# Swapping side chains on a minibinder for ClpV1

The target is the Clp R domain of the AAA+ ATPase ClpV1 from *Pseudomonas aeruginosa*.

Target sequence: FGKLNSLAYKAIEAATVFCKLRGNPYVELVHWFHQILQLPDSDLHQIVRQSGIDPARLAKDLTEALDRLPRGSTSITDLSSHVEEAVERGWVYGSLMFGESQVRTGYLVIGILKTPSLRHALTGLSAEFAKLKVEALTERFD

Starting binder: SNAEKAEVIRDFRAGKREIRRKVDSLTEAEAEALADSIVDFLREKYKGSKDPDVLRLVEILAGGIFRFISFKLIRKRVR

Structure prediction before any mutation:
């Protein structure tokens, strides 16, 4: 039984609290990525810088996506299917490609980008995510 | 074999569906026991496989079951 030790998995806990505070019924990818970006040491900041993503535009896009979510829930119904699948893909990719016992943010991003439904969901939050290149990210993480 | 790998993935997804269906009615200890039983089932079913990639996939997806239940329990605690 593994503990949630990685920065990406710690951000899910924060994303869950954030979802509840907003009154949203499902924990969505946007909650998770919003919270990852609050962590100054995450791989995501380096990925954003190196991929040419405009961080101000990304932050604005994520805020607008959060504002489109339904509100008024007094409790969280569930994790969204996108979050559940992203957790799985990030874990499987990290384990297969790198033998890692933890999922780094970079592995999460790679797993999402290699899964078409998740890639579309991510770029739907912000077109800036379309600047991410799977091949460049894969080389960066060995 | 690829057929075995596909079967492991189907069993993993069935385990997640069982967790999804039950977790809100279980205590944390009961939910952890459910995850343990799913992992034990996966390991037992495939322990005789001649394909080392199948055995590796089983262990990776067992880790996936534990992470899945952990996330569900975080949401349950926060509610």

All structures and binding outcomes here are computer predictions, not measurements.

## 1. R56Q and F66Y

Q: Do R56Q and F66Y, in binder helix 3, compromise recognition of the target?

A: Yes, predicted recognition suffers, so the starting design remains the parent, the best design so far. Glutamine loses the arginine's hydrogen bonds to the target backbone at S95 and L96, while residue 66 trades target F1 for K3. Either swap could be responsible.

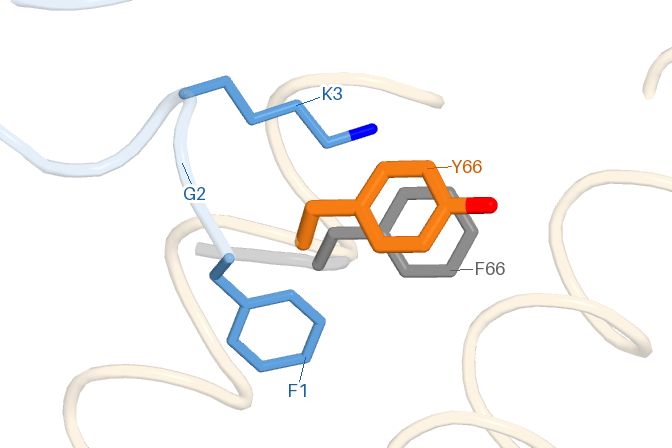
F66Y beside target F1, G2 and K3, with the old side chain gray, the new one orange and target residues blue. Here and below, any dashes link polar atoms that lie close in one sampled model; the discussion ignores those that don't recur across predictions.

## 2. R56W

Q: How would R56W change engagement with the target?

A: It sharply weakens predicted engagement. No reliable binding pose emerges, though a bulky ring may fit poorly where arginine meets target S95 and L96.

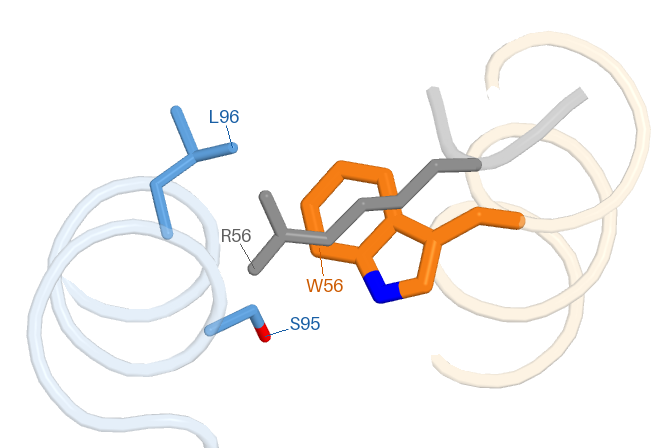
R56W with target S95 and L96.

## 3. I60T

Q: Does I60T, in helix 3, improve binding?

A: No, it is a predicted regression. Isoleucine rests against target V92, S95 and L96. Of these, the smaller, polar threonine keeps only S95, now with a hydrogen bond, and the binder shifts. This largely greasy patch probably prefers a nonpolar partner.

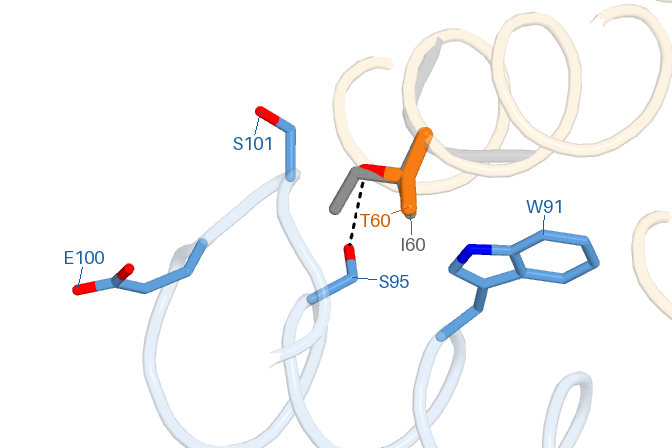
I60T near target W91 and S95, with the old binder overlaid on the new pose.

## 4. R13H and R67S

Q: Do R13H and R67S undermine what the parent does well?

A: No, the variant is predicted to keep pace, and the parent stays. In helix 1, H13 relieves a like-charge pairing with target R89. In helix 3, S67 gives up target L4, W91 and S101 for a hydrogen bond to Y9. Gains and losses may cancel.

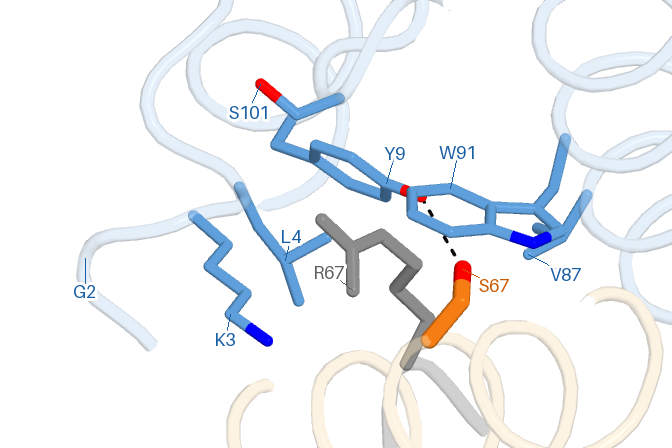
R67S among target L4, Y9, W91 and S101.

## 5. G63E and R67S

Q: Do G63E and R67S compromise recognition?

A: Yes, predicted recognition falls steeply, leaving no trustworthy pose. Since R67S is tolerated alongside R13H, suspicion falls on G63E, which puts a charge where helix 3 grazes target W91.

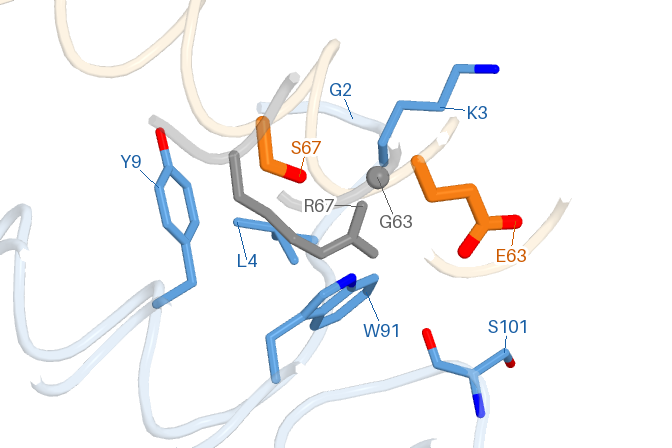
G63E and R67S near target K3, Y9 and W91.

## 6. R56Y and V78W

Q: How would R56Y and V78W change engagement?

A: Modelled engagement is much weaker, with no dependable pose. V78, at the end of helix 3, nestles against target T16, V17 and K20, where tryptophan may be too large. But the ring at binder position 56 could suffice, as R56W suggests.

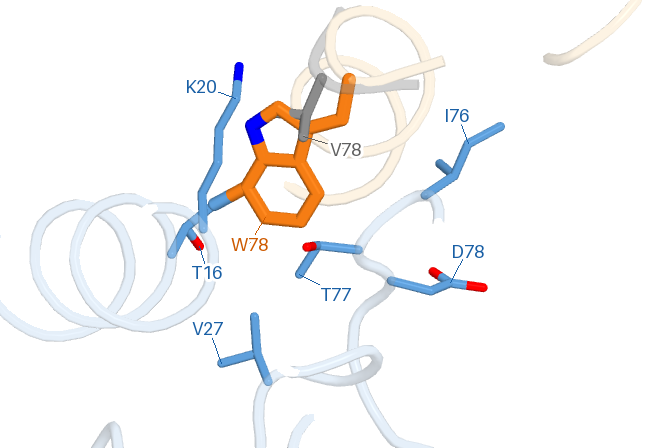
V78W near target T16, K20 and I76, with the old binder overlaid on the new pose.

## 7. F71L

Q: Is F71L, in helix 3, an improvement?

A: Yes, predicted binding improves, and this becomes the parent. Leucine keeps the hydrophobic contacts with target I12, L79 and V87 while letting go of L4 and Y9. A smaller, more flexible side chain may sit more comfortably here.

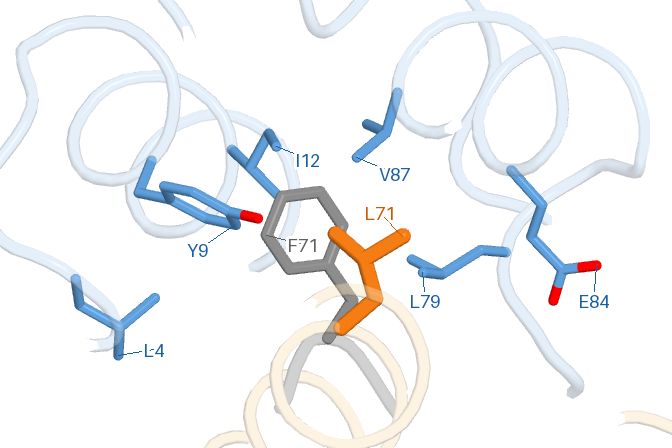
F71L among target L4, Y9, I12, L79 and V87.

## 8. R67L

Q: Does R67L undermine the new parent?

A: No, computed binding holds level, and the swap is not kept. Leucine retains target W91 and adds K3, L4 and V87, but loses Y9 and the hydrogen bond to the S101 backbone. This looks like an even trade.

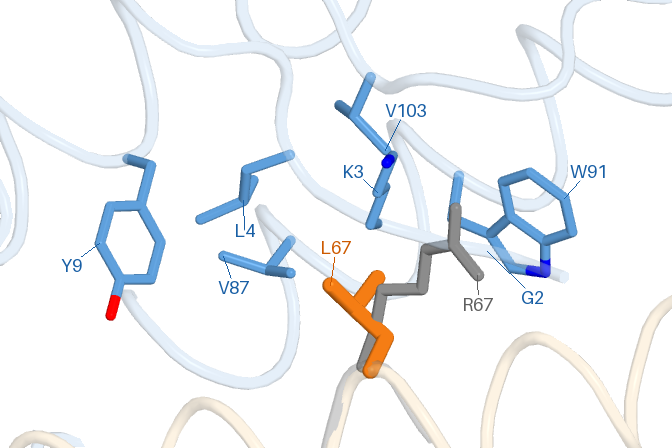
R67L with target K3, L4, V87 and W91.

## 9. F66Y and R67N

Q: Do F66Y and R67N compromise recognition?

A: No, predicted recognition improves, and both carry forward. Y66 only brushes target F1, while N67 leaves target Y9, W91 and S101 to lie against K3. These lighter contacts don't explain the gain, and neither swap can claim it alone.

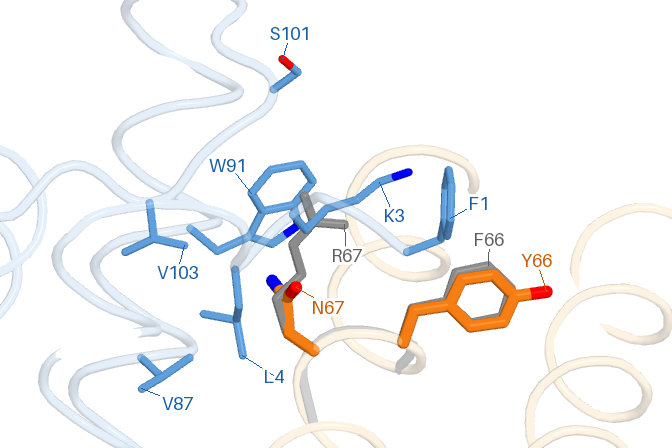
F66Y and R67N near target F1, K3 and W91.

## 10. F12Y

Q: How would F12Y, in helix 1, change engagement?

A: Predicted engagement is essentially unchanged, so the parent stands. The ring still leans on target E88, and its new hydroxyl forms a hydrogen bond there, perhaps only repaying the cost of displacing water.

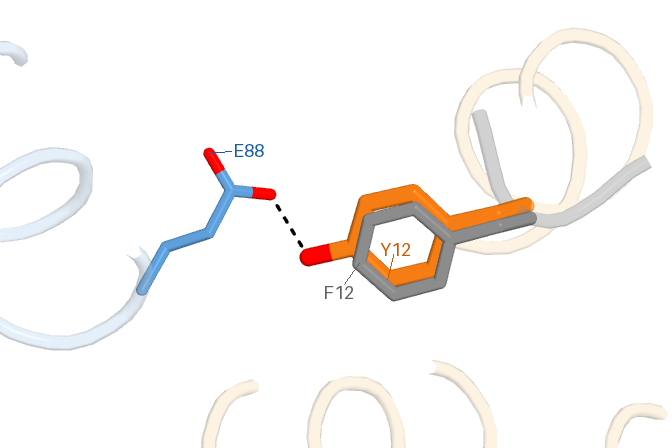
F12Y beside target E88.

## 11. R56Q

Q: Does R56Q alone improve binding?

A: Yes, predicted binding improves slightly, giving a new parent. By now the arginine's hydrogen bond to target S95 is already gone. Glutamine drops the bond to the L96 backbone too, merely skimming that residue. There may be less to lose than in variant 1, but the gain itself is unexplained.

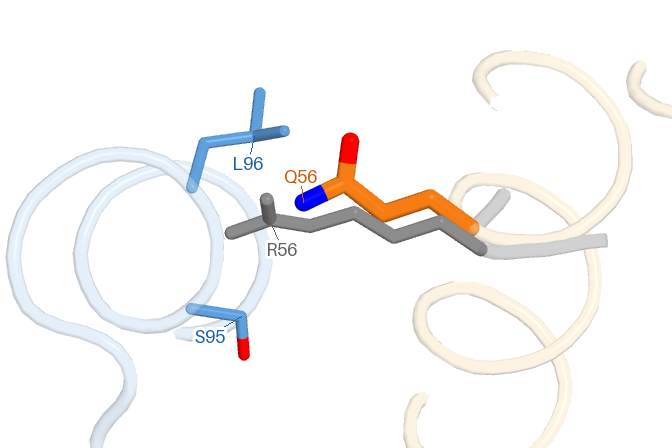
R56Q with target S95 and L96.

## 12. N67L and R75V

Q: Do N67L and R75V, both in helix 3, undermine the parent?

A: No, they keep pace in the prediction, but are not adopted. L67 exchanges a hydrogen bond to the target's L4 backbone for nonpolar contact with L4, V87 and W91. V75 leaves target T77 and D78 for L79.

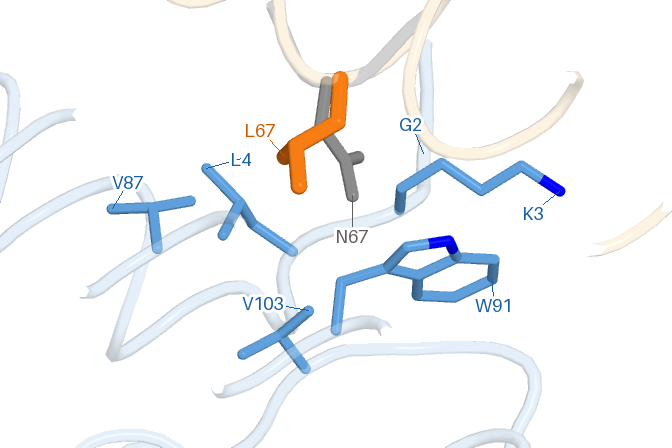
N67L among target K3, L4, V87 and W91.

## 13. F12Y and R75V

Q: Does pairing F12Y with R75V compromise recognition?

A: No, modelled recognition improves, and both join the parent. Y12 hydrogen-bonds to target E88, and V75 meets the hydrophobic target L79. Binder R79 gains hydrogen bonds to the target backbone at I76 and T77, suggesting that the tail settles against this loop. Both swaps appear in earlier neutral variants, so the benefit may depend on their context.

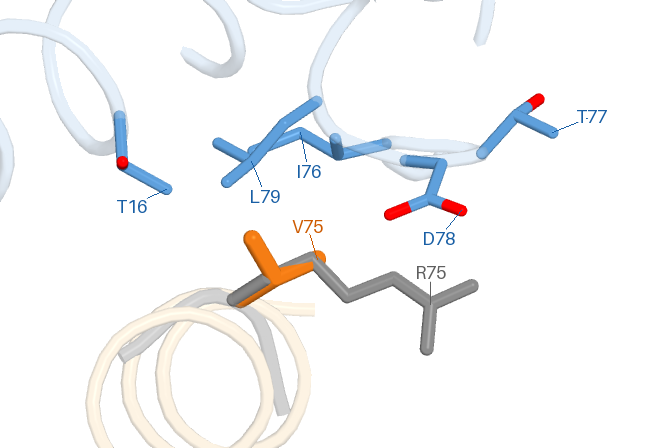
R75V beside target I76, T77, D78 and L79.

## 14. G64I and F68N

Q: How would G64I and F68N, in helix 3, change engagement?

A: They greatly weaken predicted engagement. I64 presses against target E88 and W91, where glycine only grazes W91, and N68 largely loses the ring's contact with target E84. Binder Y12 lets go of E88, and binder R20 loses its salt bridge to E84. Added bulk at 64 may displace helix 1, though F68N could contribute.

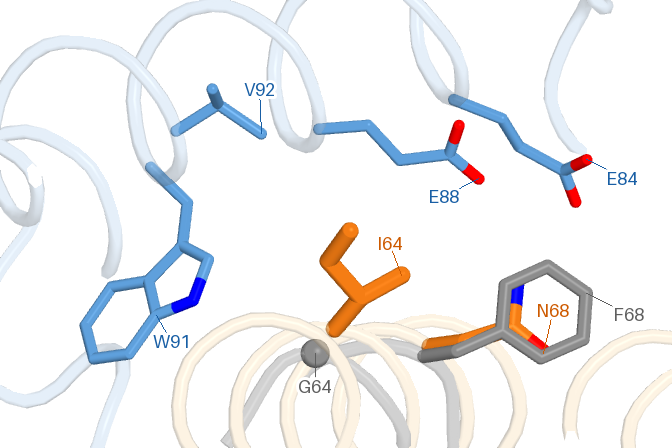
G64I and F68N near target E84, E88 and W91.

## 15. G64K and N67E

Q: Do G64K and N67E improve binding?

A: No, they bring a large predicted regression. K64 also lies against target E88 and W91, while E67 moves from target K3 to Y9, V87 and W91. Binder I60 loses its backbone hydrogen bond to W91 and its contact with target V92. Crowding at 64 is again plausible, but is not tested alone.

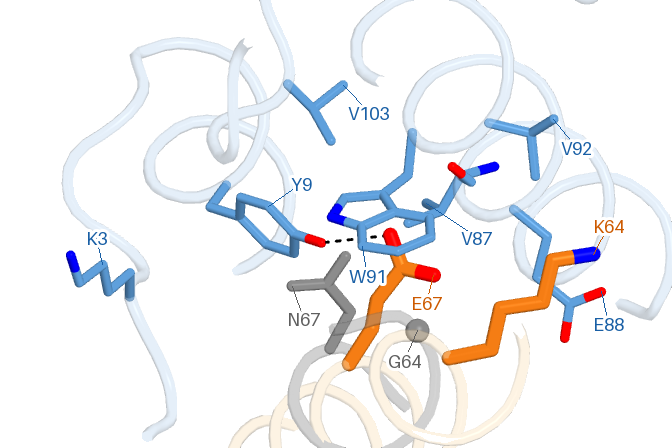
G64K and N67E among target Y9, E88 and W91.

## 16. G63Q

Q: Does G63Q undermine the parent's strengths?

A: No, expected binding is about equal, so glycine stays. Glutamine reaches target G2 and W91 and hydrogen-bonds to the G2 backbone, while binder N67 loses target K3. There appears to be room here, hinting that variant 5 suffers from charge or context rather than size.

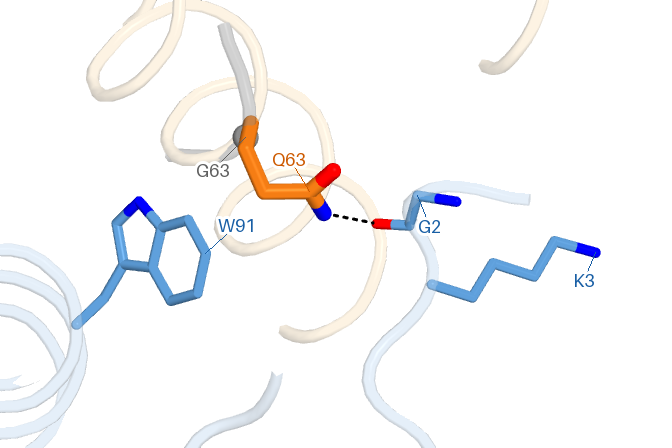
G63Q with target G2, K3 and W91.

## The best design

The last parent carries F12Y, R56Q, F66Y, R67N, F71L and R75V. It is predicted to bind far better than the start, with a confidently modelled interface.

Final sequence: SNAEKAEVIRDYRAGKREIRRKVDSLTEAEAEALADSIVDFLREKYKGSKDPDVLQLVEILAGGIYNFISLKLIVKRVR

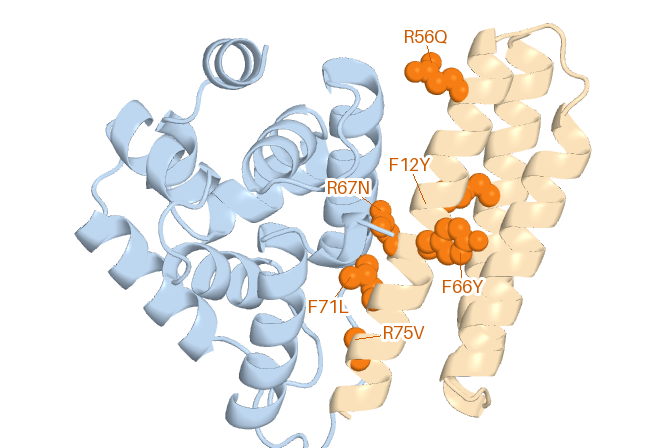
The final complex, with the target pale blue, the binder pale orange and changed side chains as orange spheres.

## What this target wants

The predictions favor modest aliphatic side chains along helix 3: I60 against target V92 and L96, L71 against I12, L79 and V87, and V78 against T16 and V17. Binder K16, R20 and K72, never varied here, supply salt bridges to the target's acidic E88, E84 and D78.

On the binder, Y66 with N67 and Y12 with V75 are favored as pairs. Glutamine at 56 depends on context: it features in an early regression, yet helps slightly later.

The predictions argue against aromatic rings at 56 and threonine at 60. Less certainly, because the evidence comes from paired swaps, they disfavor an acid at 63 and bulky replacements for G64, where new contacts appear to come at the expense of established ones.